Biochemist: We have a nanobody designed against an ImmA/IrrE family metallo-endopeptidase from Sporolactobacillus, with residues numbered sequentially along each chain.

Target: MSSRIDQIVAAHIKRFKTNDPFKIAAANNIMVKFWTFSNNEVFGIYRYERRNRFVFINRNLPISQQIFTCGHEVFHALYHTRMNTLFLSKNTLYPVGRFEREASEYSTKLLLYGISKNSDMTKESVCKEYGIPYEMQQYM

Starting nanobody: QVQLQESGGGLVQAGGSLRLSCAVSGIPVSDAIMYWYRQAPGKQRELVAIIAFNGDTDYADSAKGRFTISRDNTKNTVYLQMDNLKPEDTAVYYCNALLGRTQYWGQGTQVTVSS

Computed backbone of the complex, before any changes:
């Protein structure tokens, strides 16, 4: 049985014809901005203000991590719309709530959708290539 | 088969201007998020400017107000207009295209700003 997040990812791929989170954001009128955070461990934030959905991505991240962060924050914009959230690089050092885990699961599965596995690729190497946090291996 | 070629770098006196070009083949620039990065000797590569596929732009604090990213879809080219240049702007400047999950990099163009 597919998880709830698996079903959402499949529906988004079918509806939007892409697994690119920046294009999904644009299709949903989610405003993506690049931002300098004083703490470089902040990957991004999602804010809902004046009926607008803003995704702020740390511009100093490697681009693969910017992509992952965009998928994470887009999920908040679509399914946790009224929550203001903060995404940190070292979530394993602190307990992570259900909402943050769902957003990271979505982004992981979105970015890996339709990827053929080579028997030589470890989950760890895939995460490094795609900017996926190490703890997300559990959703692979 | 995707290629990015930067040009327009050179030596310029402080306060001067340069326009960098990034000619792209193999993908339409209008489908990608286009970045300019720079790397000074002994330093990490840092973001300068972004133009998204919808035309939205963003700039690093060091570039804001002095640099302008733009693109010409008919020439499939992205530009970085750099005004009021400072010695601190001396670096190799790199163009990057992000299409989906794939990044494409140019080889860079040297910008040297003398005091």
């Amino acid at each position: 049985m597919s998880s709830r997040i698996d079903q959402i990812v499949a529906a988004h791929i079918k509806r939007f014809k892409t697994n690119d989170p920046f294009k999904i954001a644009a299709a949903n009128n989610i405003m993506v901005k690049f931002w300098t955070f004083s703490n470089n461990e902040v990957f991004g934030i999602y804010r809902y203000e004046r009926r607008n959905r803003f995704v702020f991505i740390n511009r100093n991240l490697p681009i693969s991590q910017q992509i992952f962060t965009c998928g994470h924050e887009v999920f908040h914009a679509l399914y946790h719309t009224r929550m203001n959230t903060l995404f940190l690089s070292k979530n394993t050092l602190y307990p992570v709530g259900r909402f943050e885990r769902e957003a990271s699961e979505y982004s992981t599965k979105l970015l890996l959708y339709g990827i053929s596995k080579n028997s030589d690729m470890t989950k760890e190497s895939v995460c490094k290539e795609y900017g996926i946090p190490y703890e997300m291996q559990q959703y692979m | 088969q995707v290629q990015l070629q930067e040009s327009g770098g050179g030596l310029v006196q402080a306060g001067g201007s340069l326009r960098l070009s990034c000619a792209v083949s193999g993908i339409p620039v209008s489908d990608a998020i286009m970045y300019w990065y720079r790397q000074a000797p002994g330093k990490q590569r840092e973001l300068v400017a972004i133009i998204a596929f919808n035309g939205d732009t963003d700039y690093a604090d060091s570039a804001k107000g002095r640099f302008t990213i733009s693109r010409d879809n008919t020439k499939n080219t992205v530009y970085l207009q750099m005004d009021n240049l400072k010695p601190e702007d001396t670096a190799v400047y790199y163009c990057n295209a992000l299409l989906g999950r794939t990044q494409y990099w140019g080889q860079g163009t040297q910008v040297t700003v003398s005091s």

How does it sit?

Structural biologist: The structures and binding effects here are all computed, and none should be taken as a laboratory result. The nanobody's CDR1 and CDR2 cover the target's Phe22, Lys23 and Ala26 on a helix and Phe34 on a strand. Its Tyr35, Tyr37, Leu98 and Gln103 gather around the target's Ile63, on another helix. At the edges, its Leu47 and Asp58 meet the target's Arg59, and its Arg101 reaches the target's Asn19, Leu111 and Tyr130.

Biochemist: The first candidate is Ile50→Tyr in CDR2, where the isoleucine rests against the target's Phe34. What does an aromatic ring do there?

Structural biologist: It is expected to hurt. The complex no longer has a reliable pose, so I can't describe new contacts. The ring may be too bulky for the space beside Phe34.

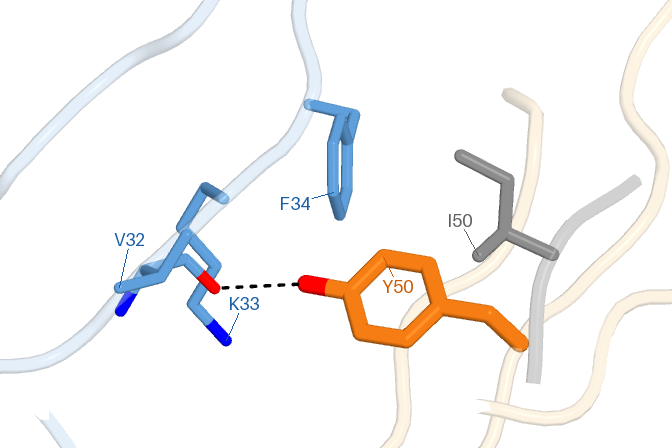
Ile50→Tyr near the target's Val32, Lys33 and Phe34, with the old side chain gray, the new one orange and target residues blue. The close-ups each come from a single predicted structure, whose polar contacts are dashed; the discussion ignores those that don't recur across predictions.

Biochemist: And Ile50→Met, against that same Phe34?

Structural biologist: This too is a poorer predicted binder, with an uncertain placement. Since neither a ring nor a flexible hydrophobic chain substitutes, I infer that isoleucine's compact, branched shape matters. Ile50 stays.

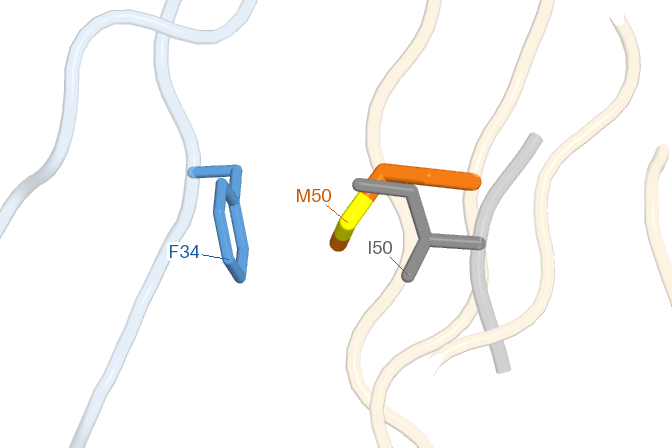
Ile50→Met beside the target's Phe34.

Biochemist: Next is Asp58→Ser in CDR2. The aspartate touches the target's Phe34, hydrogen-bonds to its backbone and forms a salt bridge with the target's Arg59.

Structural biologist: That is expected to enhance affinity greatly, and it becomes the best design so far. Serine keeps the Phe34 contacts and hydrogen-bonds to Arg59. The nanobody's Asp61 now makes the salt bridge to Arg59, and its Tyr59 backbone bonds to that arginine too. Its Ile33 also reaches Phe34, though its Phe53 leaves the target's Ala26. A smaller, neutral residue probably lets the arginine settle among more partners.

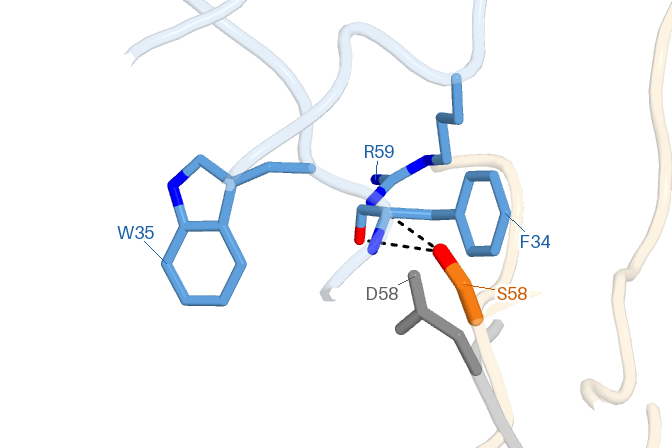
Asp58→Ser with the target's Phe34, Trp35 and Arg59.

Biochemist: With Ser58 carried forward, what about Asp31→Tyr in CDR1? That residue's backbone hydrogen-bonds to the target's Lys23.

Structural biologist: The candidate is a much poorer predicted binder, and no convincing pose emerges. Tyrosine has the same backbone, so that bond alone doesn't explain it. Losing a negative charge near the lysine, or adding bulk, may be responsible.

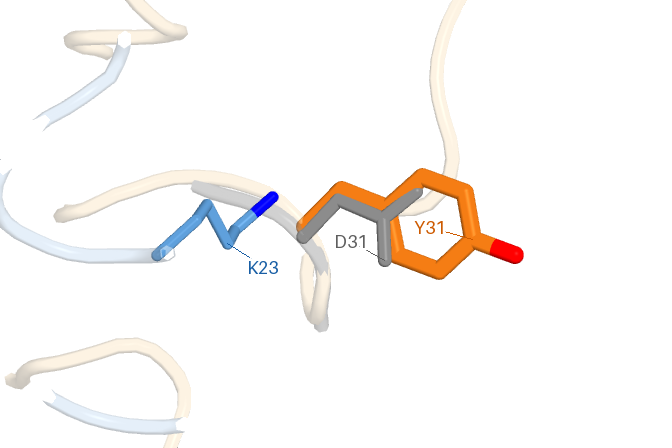
Asp31→Tyr near the target's Lys23, with the variant laid onto the earlier design's pose.

Biochemist: Over in CDR3, Gln103 lies against the target's Ile63. How does Gln103→Trp fare?

Structural biologist: It is expected to reduce affinity sharply. How this variant would dock is unclear. Tryptophan could suit an isoleucine chemically, but it may not fit here.

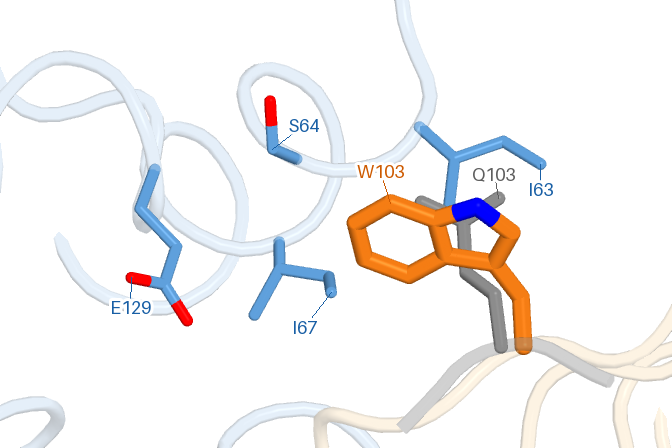
Gln103→Trp with the target's Ile63, Ser64, Ile67 and Glu129.

Biochemist: Then Gln103→Leu, a smaller hydrophobe facing Ile63?

Structural biologist: It is also expected to hurt badly. Leucine still touches Ile63, and the nanobody's Phe53 regains the target's Ala26, so the contacts don't account for the loss. Both replacements remove glutamine's amide, which suggests that its polarity or slender shape is useful. We keep Gln103.

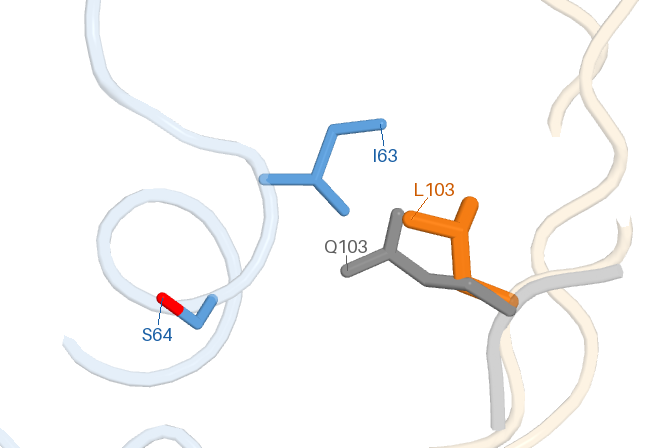
Gln103→Leu beside the target's Ile63 and Ser64.

Biochemist: Gly100 in CDR3 makes a backbone hydrogen bond to the target's Asp20. What happens with Gly100→Asn?

Structural biologist: We get a better predicted binder, which takes over as the best design so far. The backbone bond persists, while the neighboring Arg101 gains a hydrogen bond to the target's Asn19 and settles against Asn19 and Asp20. Asparagine is less flexible than glycine yet tolerates many turn shapes, so it may steady the loop and position the arginine.

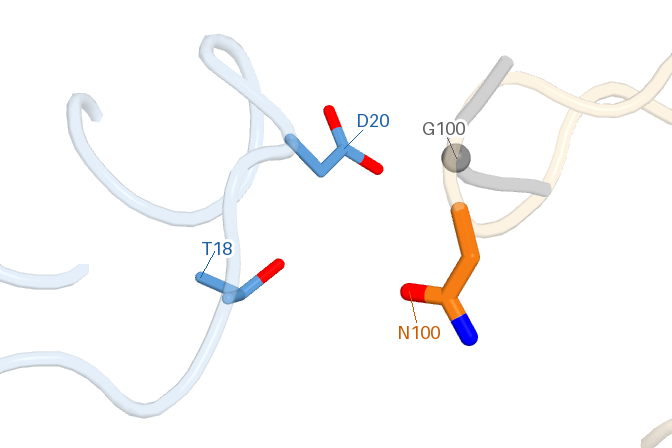
Gly100→Asn with the target's Thr18 and Asp20.

Biochemist: On that background comes Leu98→Phe. This CDR3 leucine nestles among the target's Phe22, Ile63 and Ile67.

Structural biologist: Expect a large reduction in affinity. Of those partners, phenylalanine keeps only Ile67. The nanobody's Asn100 loses its bond to the target's Asp20, and Arg101 loses its Asn19 bond and Asp20 contact, picking up a bond to the target's Tyr113 backbone. The ring seems to fit poorly and displace the loop.

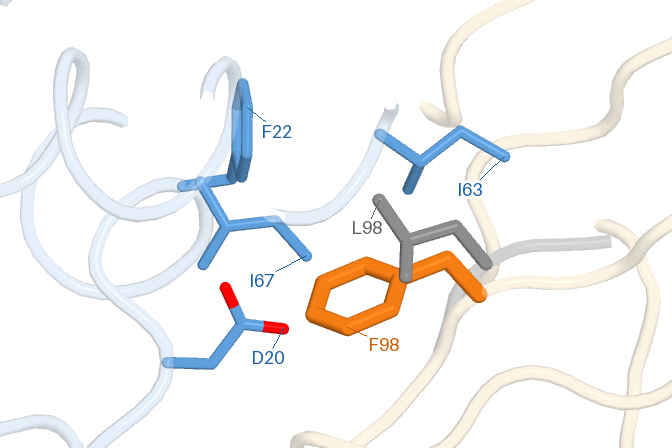
Leu98→Phe among the target's Asp20, Phe22, Ile63 and Ile67.

Biochemist: Next door, Leu99 only grazes the target's Asp20 and Lys23. What of Leu99→Gln?

Structural biologist: Predicted binding is about the same, so leucine stays. Glutamine finds no lasting partner, and the nanobody's Asp31 trades its backbone bond to Lys23 for a salt bridge. Position 99 apparently contributes little directly.

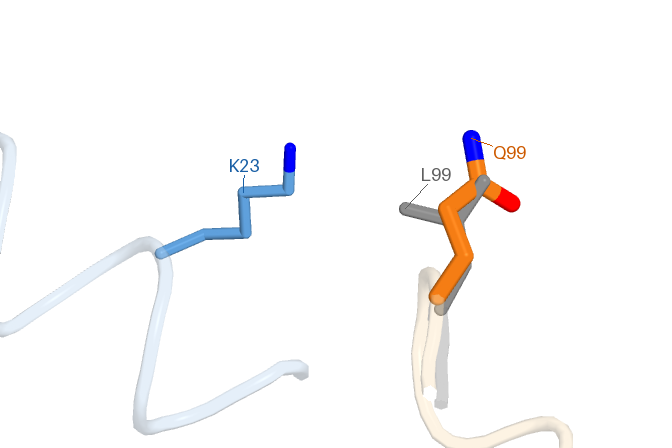
Leu99→Gln near the target's Lys23.

Biochemist: Back in CDR2, Asp56→Gln replaces a residue that forms a salt bridge with the target's Lys33.

Structural biologist: It is expected neither to help nor to hurt, and isn't kept. Glutamine lies along Lys33 and hydrogen-bonds to the backbone of the target's Val32 and Phe34. Those bonds to the strand plausibly make up for the lost charge pair.

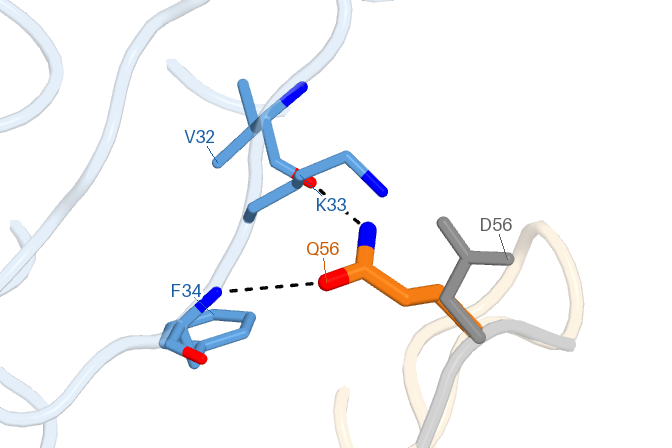
Asp56→Gln with the target's Val32, Lys33 and Phe34.

Biochemist: Ile33 in CDR1 touches both Phe22 and Phe34 of the target. How about Ile33→Thr?

Structural biologist: That makes a far poorer predicted binder. Threonine holds no steady contact, and the nanobody's Phe53 slips off the target's Lys23. Although branched like isoleucine, threonine is shorter and more polar, and probably cannot bridge the two rings.

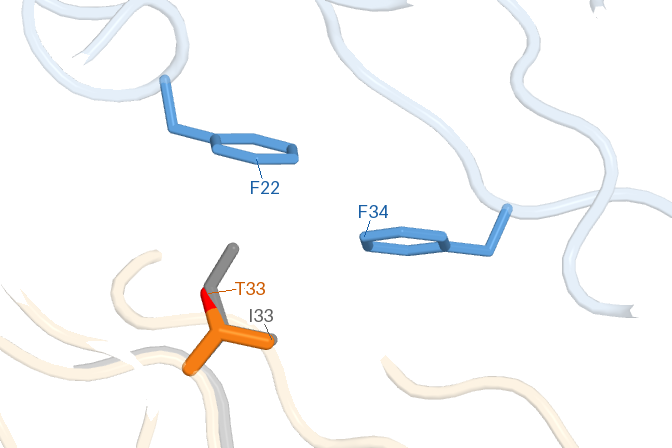
Ile33→Thr with the target's Phe22 and Phe34.

Biochemist: Now Asn100→Tyr, at the position whose backbone bonds to the target's Asp20.

Structural biologist: Affinity is expected to stay about level, so Asn100 remains. Tyrosine preserves that bond and leans on the target's Thr18 and Lys23, with no net benefit. Since such different side chains do equally well, simply having something less flexible than glycine may be what counts.

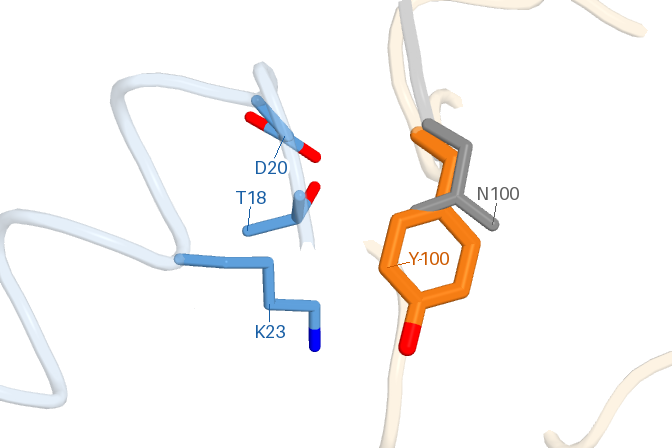
Asn100→Tyr with the target's Thr18, Asp20 and Lys23.

Biochemist: The nanobody's Tyr35 presses against the target's Ile63 and hydrogen-bonds to its Gln66. What does Tyr35→Glu do?

Structural biologist: It is expected to hurt severely, and the predictions give no dependable arrangement. Glutamate can accept hydrogen bonds, but it lacks the ring and would likely bury a charge beside a hydrophobic residue.

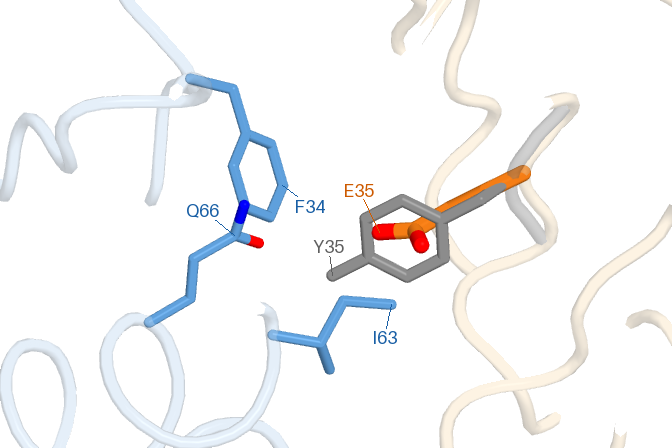
Tyr35→Glu near the target's Phe34, Ile63 and Gln66, with the variant laid onto the earlier design's pose.

Biochemist: Phe53 in CDR2 covers the target's Phe22, Lys23 and Ala26. And Phe53→Gln?

Structural biologist: The candidate is a comparable predicted binder, and we retain Phe53. Glutamine merely brushes Phe22. The nanobody's Asn100 gains a hydrogen bond to Lys23, while Asp31 loses its backbone bond there. Either that rearrangement compensates, or the ring contributes less than its contacts suggest.

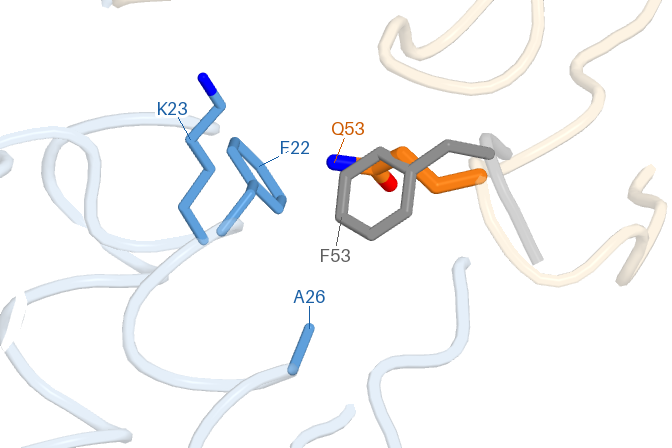
Phe53→Gln with the target's Phe22, Lys23 and Ala26.

Biochemist: Returning to the tyrosine that meets the target's Ile63 and Gln66, what about Tyr35→Leu?

Structural biologist: Again affinity is expected to drop steeply, with no trustworthy pose. Leucine is uncharged, so buried charge cannot explain both results. The site probably needs tyrosine's ring, its hydroxyl reaching Gln66, or both.

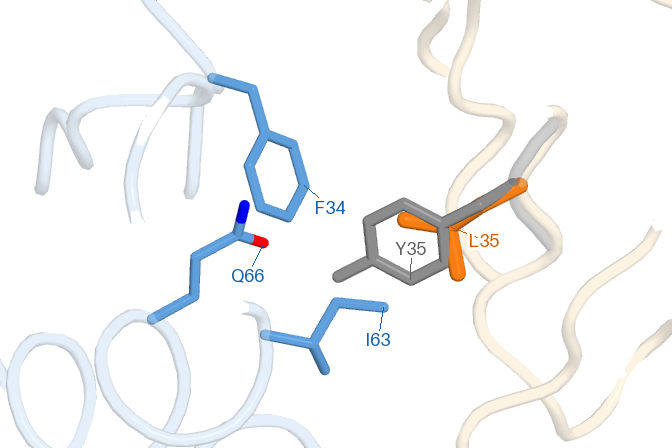
Tyr35→Leu near the target's Phe34, Ile63 and Gln66, with the variant laid onto the earlier design's pose.

Biochemist: Thr57 in CDR2 has no steady contact with the target. What comes of Thr57→Ile?

Structural biologist: It is expected to help, making this the best design so far. Isoleucine has no steady contact either, but the nanobody's Asn54 now hydrogen-bonds to the target's Val32 backbone, and Asp56 lies against Lys33 and bonds to the Phe34 backbone. The effect looks indirect, perhaps through the way CDR2 lines up with the target's strand.

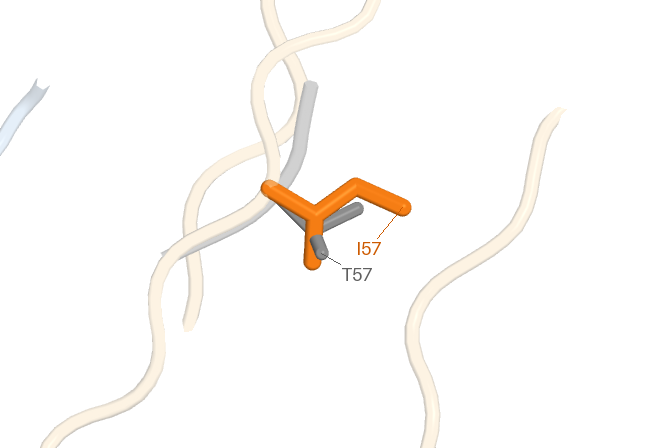
Thr57→Ile, with no target residue close enough to be drawn.

Biochemist: With Ile57 in place, consider Leu99→Asn, where leucine just skims the target's Asp20 and Lys23.

Structural biologist: No real shift in affinity is expected, and Leu99 stays. Asparagine hydrogen-bonds to Lys23, and the nanobody's Leu98 gains contact with the target's Phe22, but Asn54 and Asp56 lose their bonds to the strand's backbone. Gains and losses may cancel, and position 99 again looks tolerant.

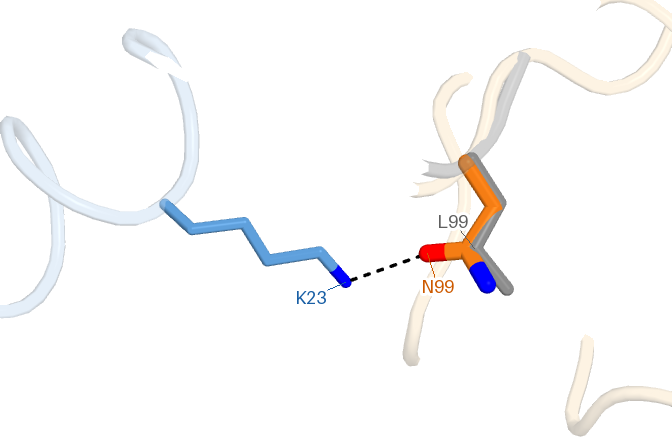
Leu99→Asn near the target's Lys23.

Biochemist: Which design comes out best overall?

Structural biologist: The one combining Asp58→Ser, Gly100→Asn and Thr57→Ile. It is a far better predicted binder than the start, with a confidently modelled interface.

Final nanobody: QVQLQESGGGLVQAGGSLRLSCAVSGIPVSDAIMYWYRQAPGKQRELVAIIAFNGDISYADSAKGRFTISRDNTKNTVYLQMDNLKPEDTAVYYCNALLNRTQYWGQGTQVTVSS

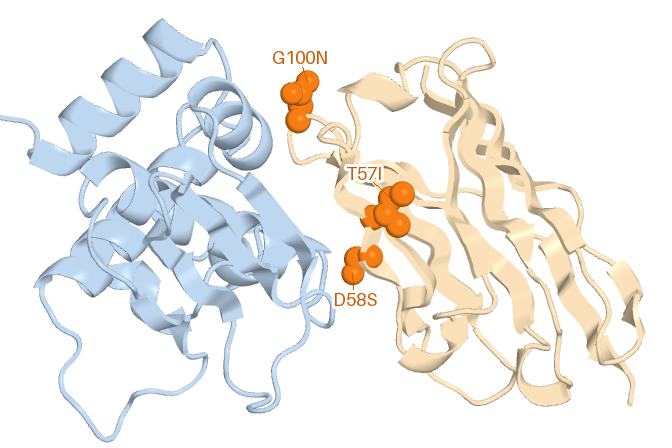
The final complex, with the target pale blue, the nanobody pale orange and side chains that differ from the start as orange spheres.

Biochemist: So what does this target want from a binder?

Structural biologist: The predictions favor a closely fitted hydrophobic center. On the nanobody, that means Ile33 across the target's Phe22 and Phe34, Ile50 against Phe34, Leu98 against Ile63 and Ile67, and Tyr35 meeting Ile63 and Gln66.

Around that center, they favor polar contacts. A small, neutral Ser58 bonds to the target's Phe34 backbone and shares its Arg59 with the nanobody's Tyr59 and Asp61. Asparagine or tyrosine at 100 is preferred to glycine, keeping the backbone bond to the target's Asp20, and isoleucine at 57 seems to support CDR2 indirectly. Positions 53, 56 and 99 accept the amide side chains tried, without predicted gain.

They disfavor larger aromatics at 31, 50, 98 and 103, where the original residues fare better. Also avoid methionine at 50, leucine at 103, threonine at 33, and glutamate or leucine in place of Tyr35.